# Side-chain changes at the interface of a minibinder and a DUF4158 protein

A tryptophan near the end of the target sequence presents its broad indole ring to both a helix and a sheet of a 94-residue minibinder. The target is a DUF4158 domain-containing protein from Bacillus cereus. All structures and binding outcomes here are computed predictions, not measurements.

Target sequence: MLNPQELALVTSKHKTTRVGFAVLLKYFQIEYCFPSGKSEVPKNMLHFIAKQLQLPLELYSSYQFGSRTTHRHKQEILQLFGFKEEQDEDREYIQTWLYN

Starting binder: EERYVIIMDLSSKEDMNKVRDVIFEVAKNLKPKPSANSVTYYDENGEELMYKVRLRLAGDGYRVVIRTPYRYAEELVKKLRELGIVIDRVEPAQ

Backbone model:
Amino acid sequence: MLNPQELALVTSKHKTTRVGFAVLLKYFQIEYCFPSGKSEVPKNMLHFIAKQLQLPLELYSSYQFGSRTTHRHKQEILQLFGFKEEQDEDREYIQTWLYN
Amino acid sequence: EERYVIIMDLSSKEDMNKVRDVIFEVAKNLKPKPSANSVTYYDENGEELMYKVRLRLAGDGYRVVIRTPYRYAEELVKKLRELGIVIDRVEPAQ
Repeated sequence: MLNPQELALVTSKHKTTRVGFAVLLKYFQIEYCFPSGKSEVPKNMLHFIAKQLQLPLELYSSYQFGSRTTHRHKQEILQLFGFKEEQDEDREYIQTWLYN
Repeated sequence: EERYVIIMDLSSKEDMNKVRDVIFEVAKNLKPKPSANSVTYYDENGEELMYKVRLRLAGDGYRVVIRTPYRYAEELVKKLRELGIVIDRVEPAQ
């Protein structure tokens, strides 16, 4: 469920990307990562967000996870929660730490 | 059944290594399934422990998030505190 501050941020986006952006925002708050594909998003979450925004689910279908717009949205969400984009060096450290 | 989330903001590689070692000890009899920035551990009844790591904006630190049933959470918290690790949050997952 989007709170008033989250709703204001979501509605600042182009109407066609609002559902997608809100899904990324809420998913990141819960999972501390972004979904790797649209199927990883719980259908209950998707339907609830679309209903709260009063927008058709078809807008989510056209939201492309690999697009320049989606990349920008992910970067904005990372910065909002106090994270930065990982460089190749950071990813290498994280992998070594996870497996070693 | 009841799950908890443990969150630690760590600024040293020494503390990161201590946390990893505790996770490995607690999960030693579980089957790991690694991903890009997380590992999920399973037993014969399903998912028992998952942890994720993200690079924090300020400093060179990382956030480690562990999601797990109460019984593992209690053991993790006890062992982490014995090593002097500051746990920023422990809360129910729901």

That tryptophan, W97, shares a helix with target Y93, I94 and L98. The binder also meets target E31 to C33 and pairs its backbone with the target loop from G82 to K84. Each mutant is compared with the working design, the best sequence up to that point.

## L57Y+G59Q

Binder loop residue L57 pairs its backbone with target G82 and lies against F83 and K84, while binder G59 has no lasting contact. If L57Y+G59Q is introduced, binding is predicted to stay about the same, and the pair is not kept. Y57 touches only target G82 and Q59 finds no partner, so the larger side chains seem to add little.

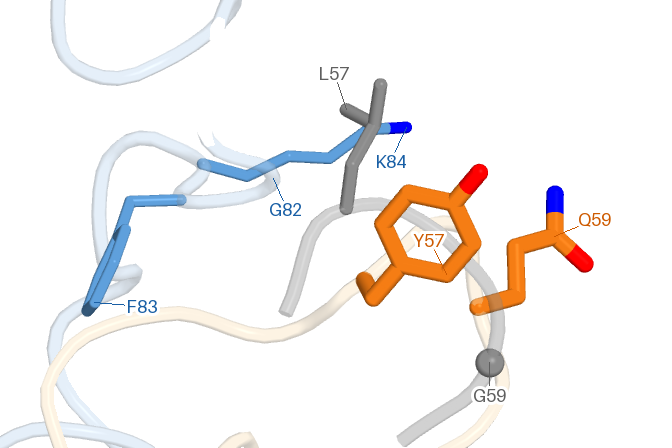
L57Y+G59Q near target G82, F83 and K84, with old side chains gray, new ones orange and target residues blue. These views use one predicted model apiece and draw its polar contacts as dashes; the description keeps to bonds found in a majority of the models.

## R56L

R56, on binder strand 4, grazes target G82, F83 and K84. The R56L variant's predicted affinity is maintained, and the starting design stays. The mutant cannot be placed reliably on the target, so contacts offer no explanation.

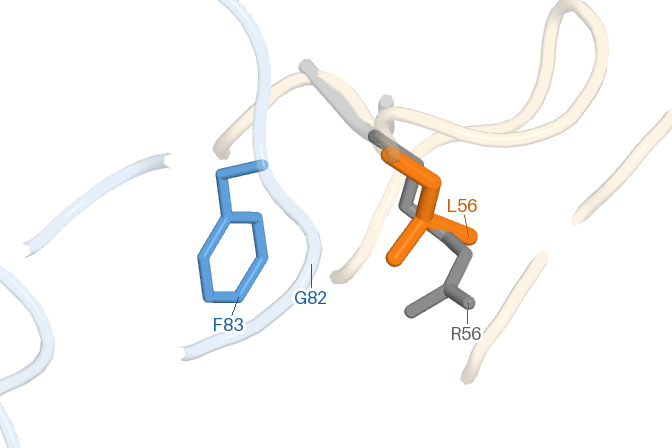
R56L beside target G82 and F83.

## S38R+R54A

S38, on binder strand 3, only brushes target L98, while R54, on strand 4, rests on target F83 and forms a salt bridge with E86. Predicted affinity for S38R+R54A is greatly improved, and this becomes the working design.

R38 forms a salt bridge with target E31, and A54 fits against target I94 and W97. The pose shifts, with strand 4 apparently slipping by one residue: binder R56 replaces L55 in pairing with target K84, and binder K52 now faces target W97. A small nonpolar residue at 54 plausibly lets the sheet approach the target helix, though neither change is tested alone.

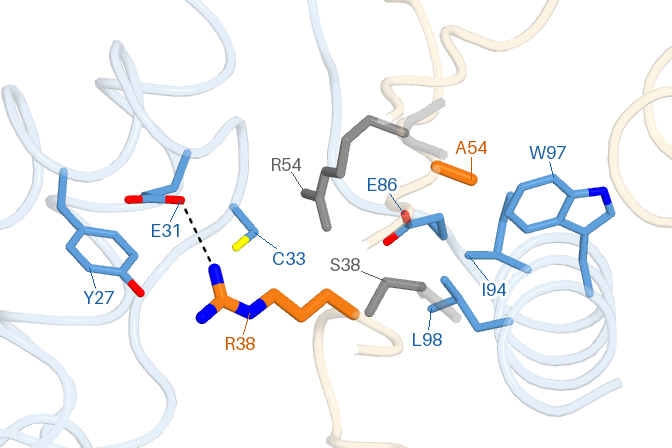
S38R+R54A among target Y27, E31, C33, E86, I94, W97 and L98.

## R56L on the S38R+R54A background

Binder R56 now forms a salt bridge with target D90 while lying near the like charge of K84. With R56L, the binder is predicted to be as tight as the working design, and arginine stays. Leucine preserves the backbone pairing and touches target K84, E86 and D90. Relief of repulsion may offset the lost salt bridge.

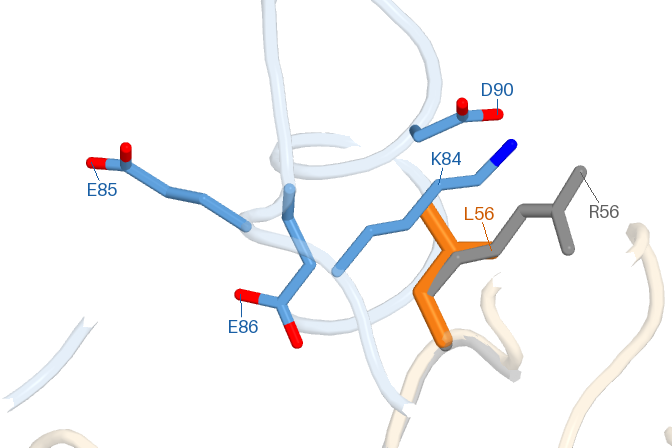
R56L beside target K84, E85, E86 and D90.

## R20W

R20, on binder helix 1, lies against target W97 and N100. If R20W is introduced, binding is expected to weaken greatly, and the change is dropped. W20 hydrogen bonds to the backbone of both residues, but binder N17 loses its bond to target Y93 and binder A58 its bond to target K84. The rigid ring may gain local contacts at the expense of the wider fit.

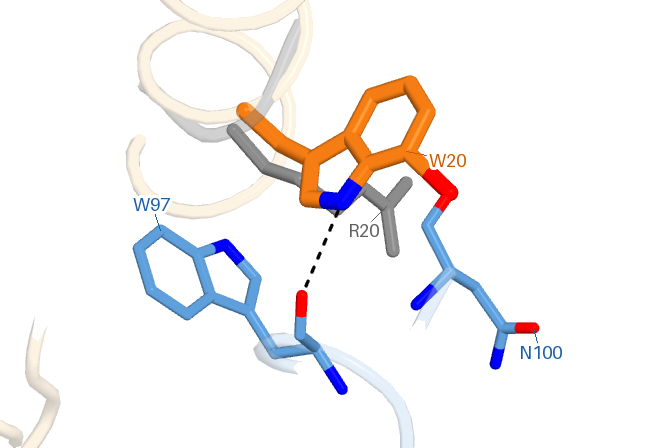
R20W beside target W97 and N100.

## R56W+A58V

Binder R56 bridges to target D90, and binder loop residue A58 bonds through its backbone to target G82 and K84. The R56W+A58V variant's predicted affinity decreases, so the working design stands. Both new residues stay paired with the target backbone, but the D90 salt bridge disappears, as does the bond from binder R89 to target Y32. These polar losses may contribute, and either change could be responsible.

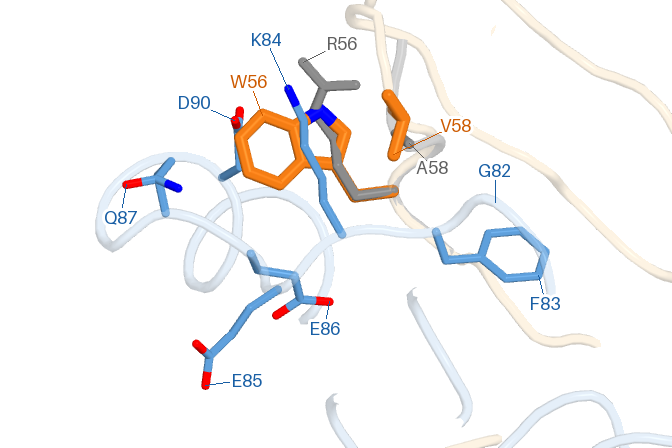
R56W+A58V along target G82 to Q87 and D90.

## A58I

Besides its backbone bonds, binder A58 rests against target G82 and F83. Predicted affinity for A58I is essentially unaltered, and alanine is retained. The pose shifts, leaving I58 touching only target F83, while binder V19 and F24 reach target W97 and L98 respectively. Gains along the helix may balance losses at the loop.

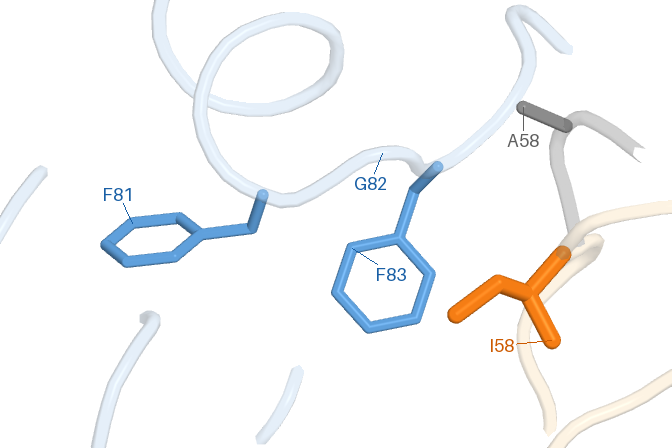
A58I near target F81, G82 and F83, with the old binder laid onto the new pose.

## M16I

M16, on binder helix 1, lies against target Y93 and W97, and its backbone hydrogen bonds to W97. With M16I, the binder is predicted to be far looser than the working design, which is kept. No dependable pose emerges. Isoleucine branches next to the backbone and may fit poorly where a helix meets aromatic rings, but this is conjecture.

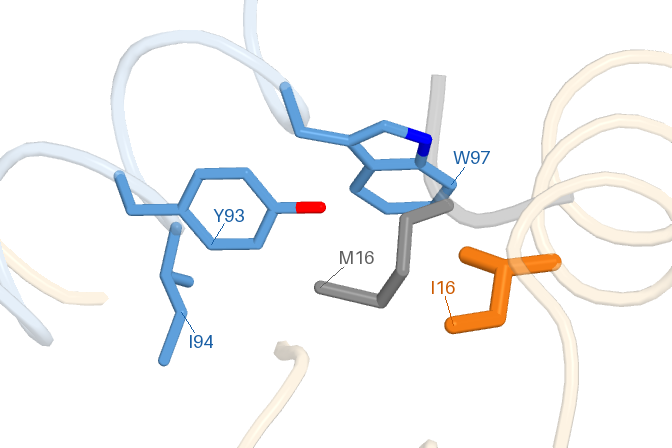
M16I beside target Y93, I94 and W97.

## K13E

K13, a turn earlier on the binder helix, leans on target Y93. If K13E is introduced, binding is predicted to weaken sharply, so lysine stays. E13 hardly reaches the tyrosine, and binder N17 loses its hydrogen bond to it. A long, positive side chain probably suits the electron-rich ring better than a shorter, negative one.

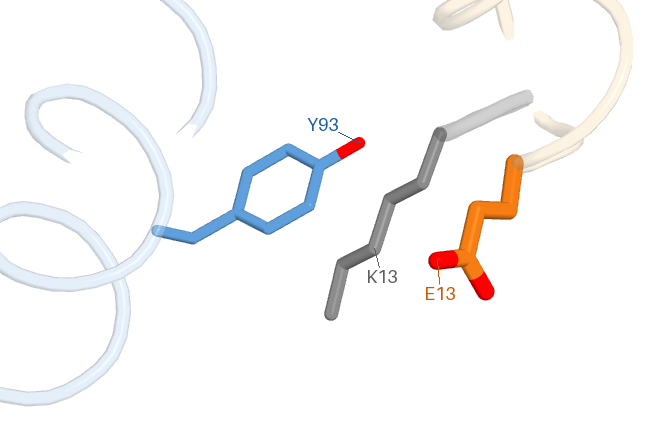
K13E beside target Y93.

## K13L+R20V

On binder helix 1, K13 contacts target Y93, and R20 contacts target W97 and N100. The K13L+R20V variant's computed affinity falls steeply, and the pair is discarded. Its placement is too uncertain to assign contacts. Shorter reach toward the rings, or valine's low helix propensity, could contribute.

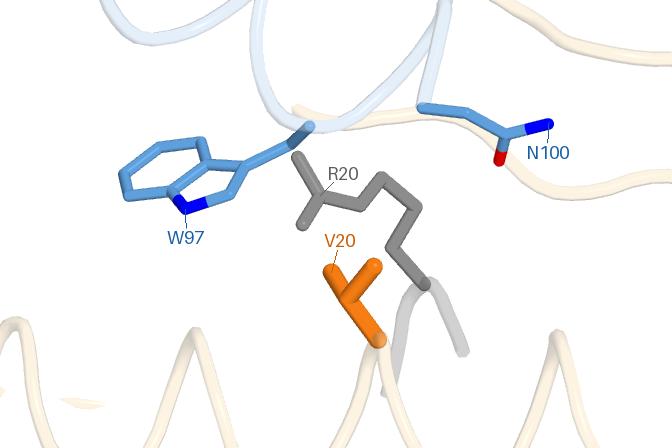
The R20V change of K13L+R20V beside target W97 and N100.

## K52V

K52, on binder strand 4, lies across target W97 and L98 and hydrogen bonds to their backbone. Predicted affinity for K52V is improved, and the change joins the working design. Valine gives up those bonds but still touches both residues, while binder V5 reaches target Y32 and binder N37 bonds to target E86. A compact, strand-favoring side chain likely suits this nonpolar patch without the cost of partly burying a charge.

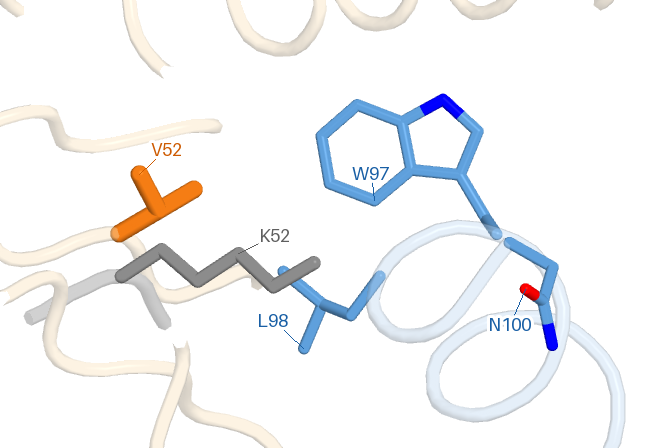
K52V beside target W97, L98 and N100.

## I7V+L57Y

I7, on binder strand 1, skims target Y32, and binder L57 rests on target F83. With I7V+L57Y, the binder is modelled as far looser than the working design, and neither change is kept. V7 has no persistent contact, and Y57 meets target G82 and F83 as binder A58 loses F83. Tyrosine may crowd the loop, but it is tolerated with G59Q in the starting design, and I7V may matter too.

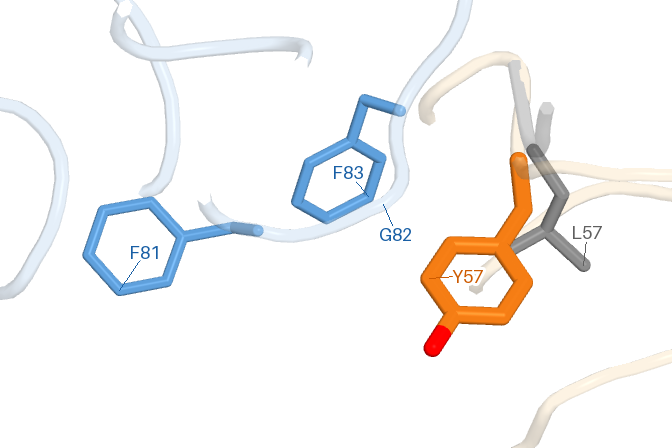
The L57Y change of I7V+L57Y beside target F81, G82 and F83.

## D60N

D60 sits in a binder loop with no stable target contact. If D60N is introduced, predicted binding stays about the same, and the change is not adopted. N60 is equally detached, suggesting that this charge matters little.

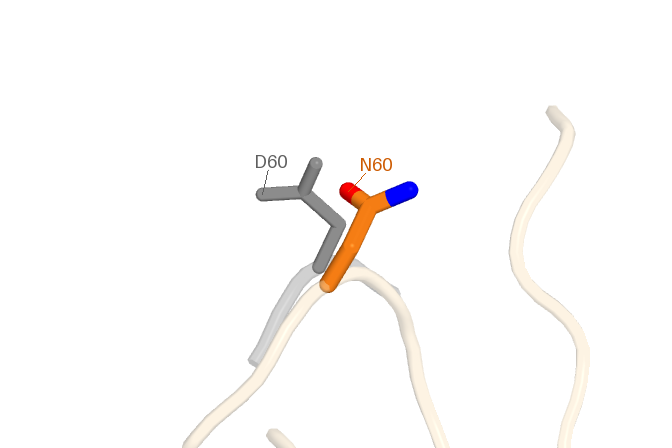
D60N, with no target residue near enough to be drawn.

## Y62S

Y62, on binder strand 5, hydrogen bonds to target D90 and covers Y93 and I94. The Y62S variant's predicted affinity decreases, and tyrosine stays. Serine makes only glancing contact with Y93 and I94. It keeps a hydroxyl but presumably lacks both the reach to D90 and the surface to cover the helix.

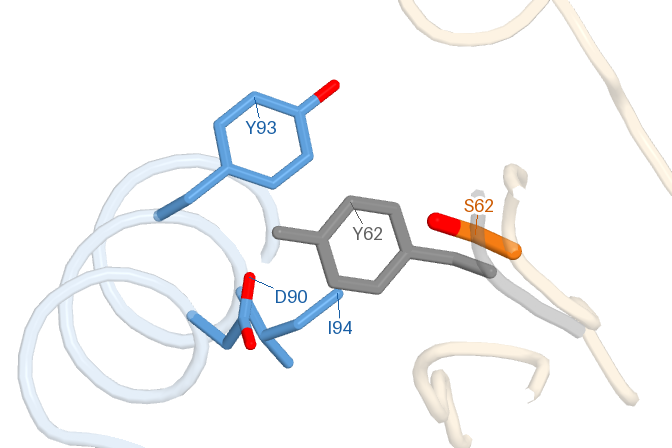
Y62S beside target D90, Y93 and I94.

## M16D+R20L

Binder M16 contacts target Y93 and W97, and binder R20 now touches only W97. Predicted affinity for M16D+R20L is about unaltered, and the working design remains. D16 retains methionine's contacts and adds a hydrogen bond to target Y93, while L20 stays against W97. Unlike the isoleucine and valine tried here, neither branches at the beta carbon, which may explain the tolerance, although the changes could also compensate for each other.

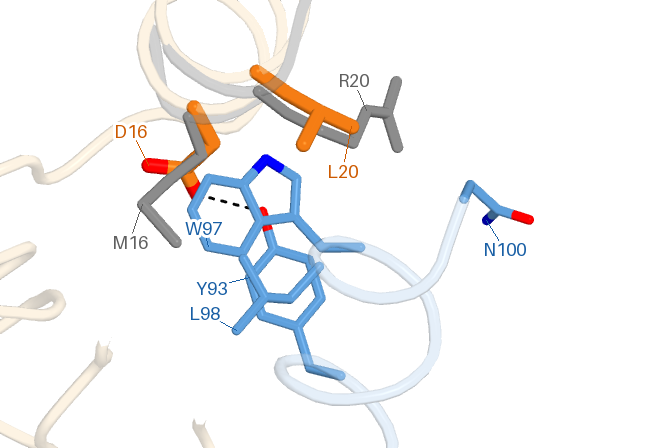
M16D+R20L beside target Y93, W97, L98 and N100.

## L55M

L55, on binder strand 4, sits among target F28, Y32 and F83. With L55M, the binder is predicted to be tighter than the working design and replaces it. Methionine keeps F28 and F83 and exchanges Y32 for target C33, while binder V19 and I23 close onto target W97. Its flexible chain probably adapts better to this aromatic pocket, letting the rest of the interface settle.

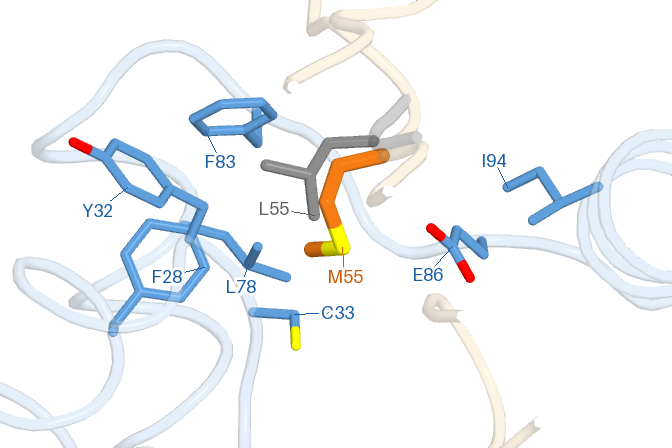
L55M among target F28, Y32, C33, L78 and F83.

## A58Y+G59S

In the binder loop, A58 pairs with target G82 and touches F83, while G59 just reaches target K84. If A58Y+G59S is introduced, binding is expected to weaken greatly, and the pair is set aside. Y58 keeps the backbone pairing but trades F83 for K84, and S59 has no regular partner. Binder S35 also loses its bonds to target S36 and E40. Added bulk or the loss of glycine's flexibility may strain the loop.

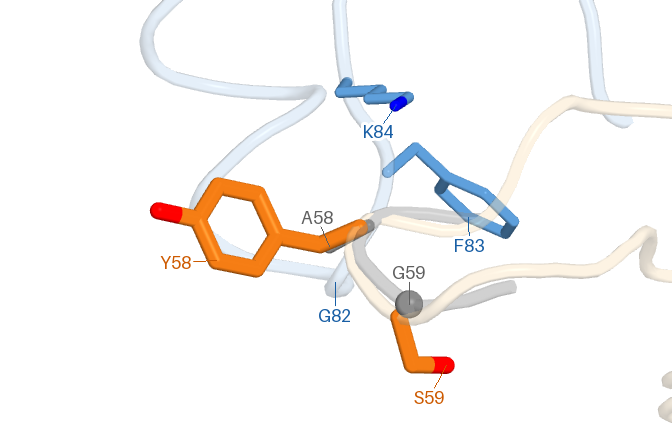
A58Y+G59S beside target G82, F83 and K84.

## Y51K+V52W

On binder strand 4, Y51 hydrogen bonds to the backbone and side chain of target E31, and V52 meets target W97 and L98. The Y51K+V52W variant's predicted affinity drops greatly, and it is not carried forward. K51 forms a salt bridge with E31 and W52 keeps valine's partners, but binder V19 and I23 leave W97. The added indole may wedge the binder helix away, though the loss of tyrosine could also contribute.

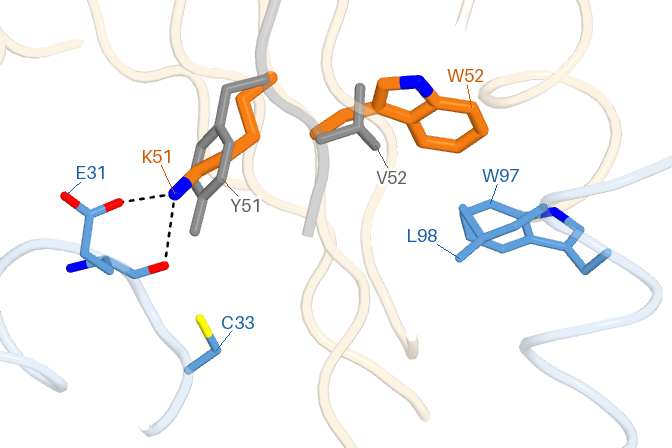
Y51K+V52W beside target E31, C33, W97 and L98.

## S38R+K52V+R54A+L55M

The best design overall carries these four changes. It is predicted to bind far better than the start, and its interface is modelled with confidence.

Final binder: EERYVIIMDLSSKEDMNKVRDVIFEVAKNLKPKPSANRVTYYDENGEELMYVVAMRLAGDGYRVVIRTPYRYAEELVKKLRELGIVIDRVEPAQ

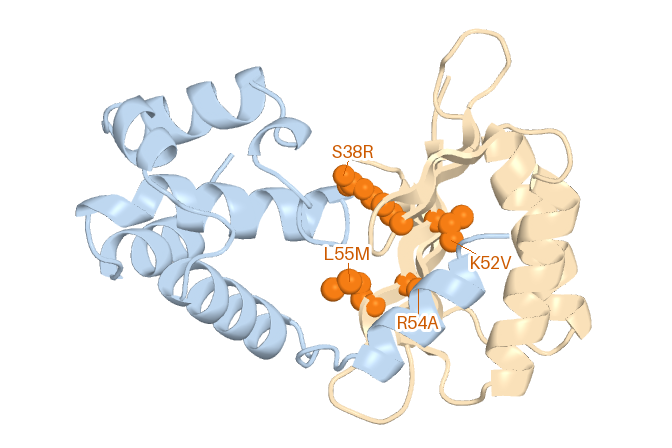
The final complex, with the target pale blue, the binder pale orange and the side chains of S38R+K52V+R54A+L55M as orange spheres.

The predictions favor a binder that surrounds target W97 with closely fitting aliphatic surface: M16, V19, R20 and I23 from the helix, and compact V52, A54 and V64 from the sheet. Target Y93 is best served, among the residues tried, by lysine at binder position 13 and tyrosine at 62, while the pocket of target F28, C33 and F83 prefers methionine to leucine at 55.

Polar contacts frame this core. In the final model, binder R38, favored together with A54, reaches target Y27 and E40, and binder Y51 and R67 hold target E31. Binder positions 56 and 58 pair their backbones with target K84 and G82, and 56 accepts arginine or leucine.

The predictions disfavor glutamate at binder position 13, isoleucine at 16, tryptophan at 20 and serine at 62. Large aromatics at 52 and from 56 to 58 also warrant caution, although they appear only in paired changes. A new hydrogen bond or salt bridge does not ensure better predicted binding, particularly when the fit around target Y93 and W97 is disturbed.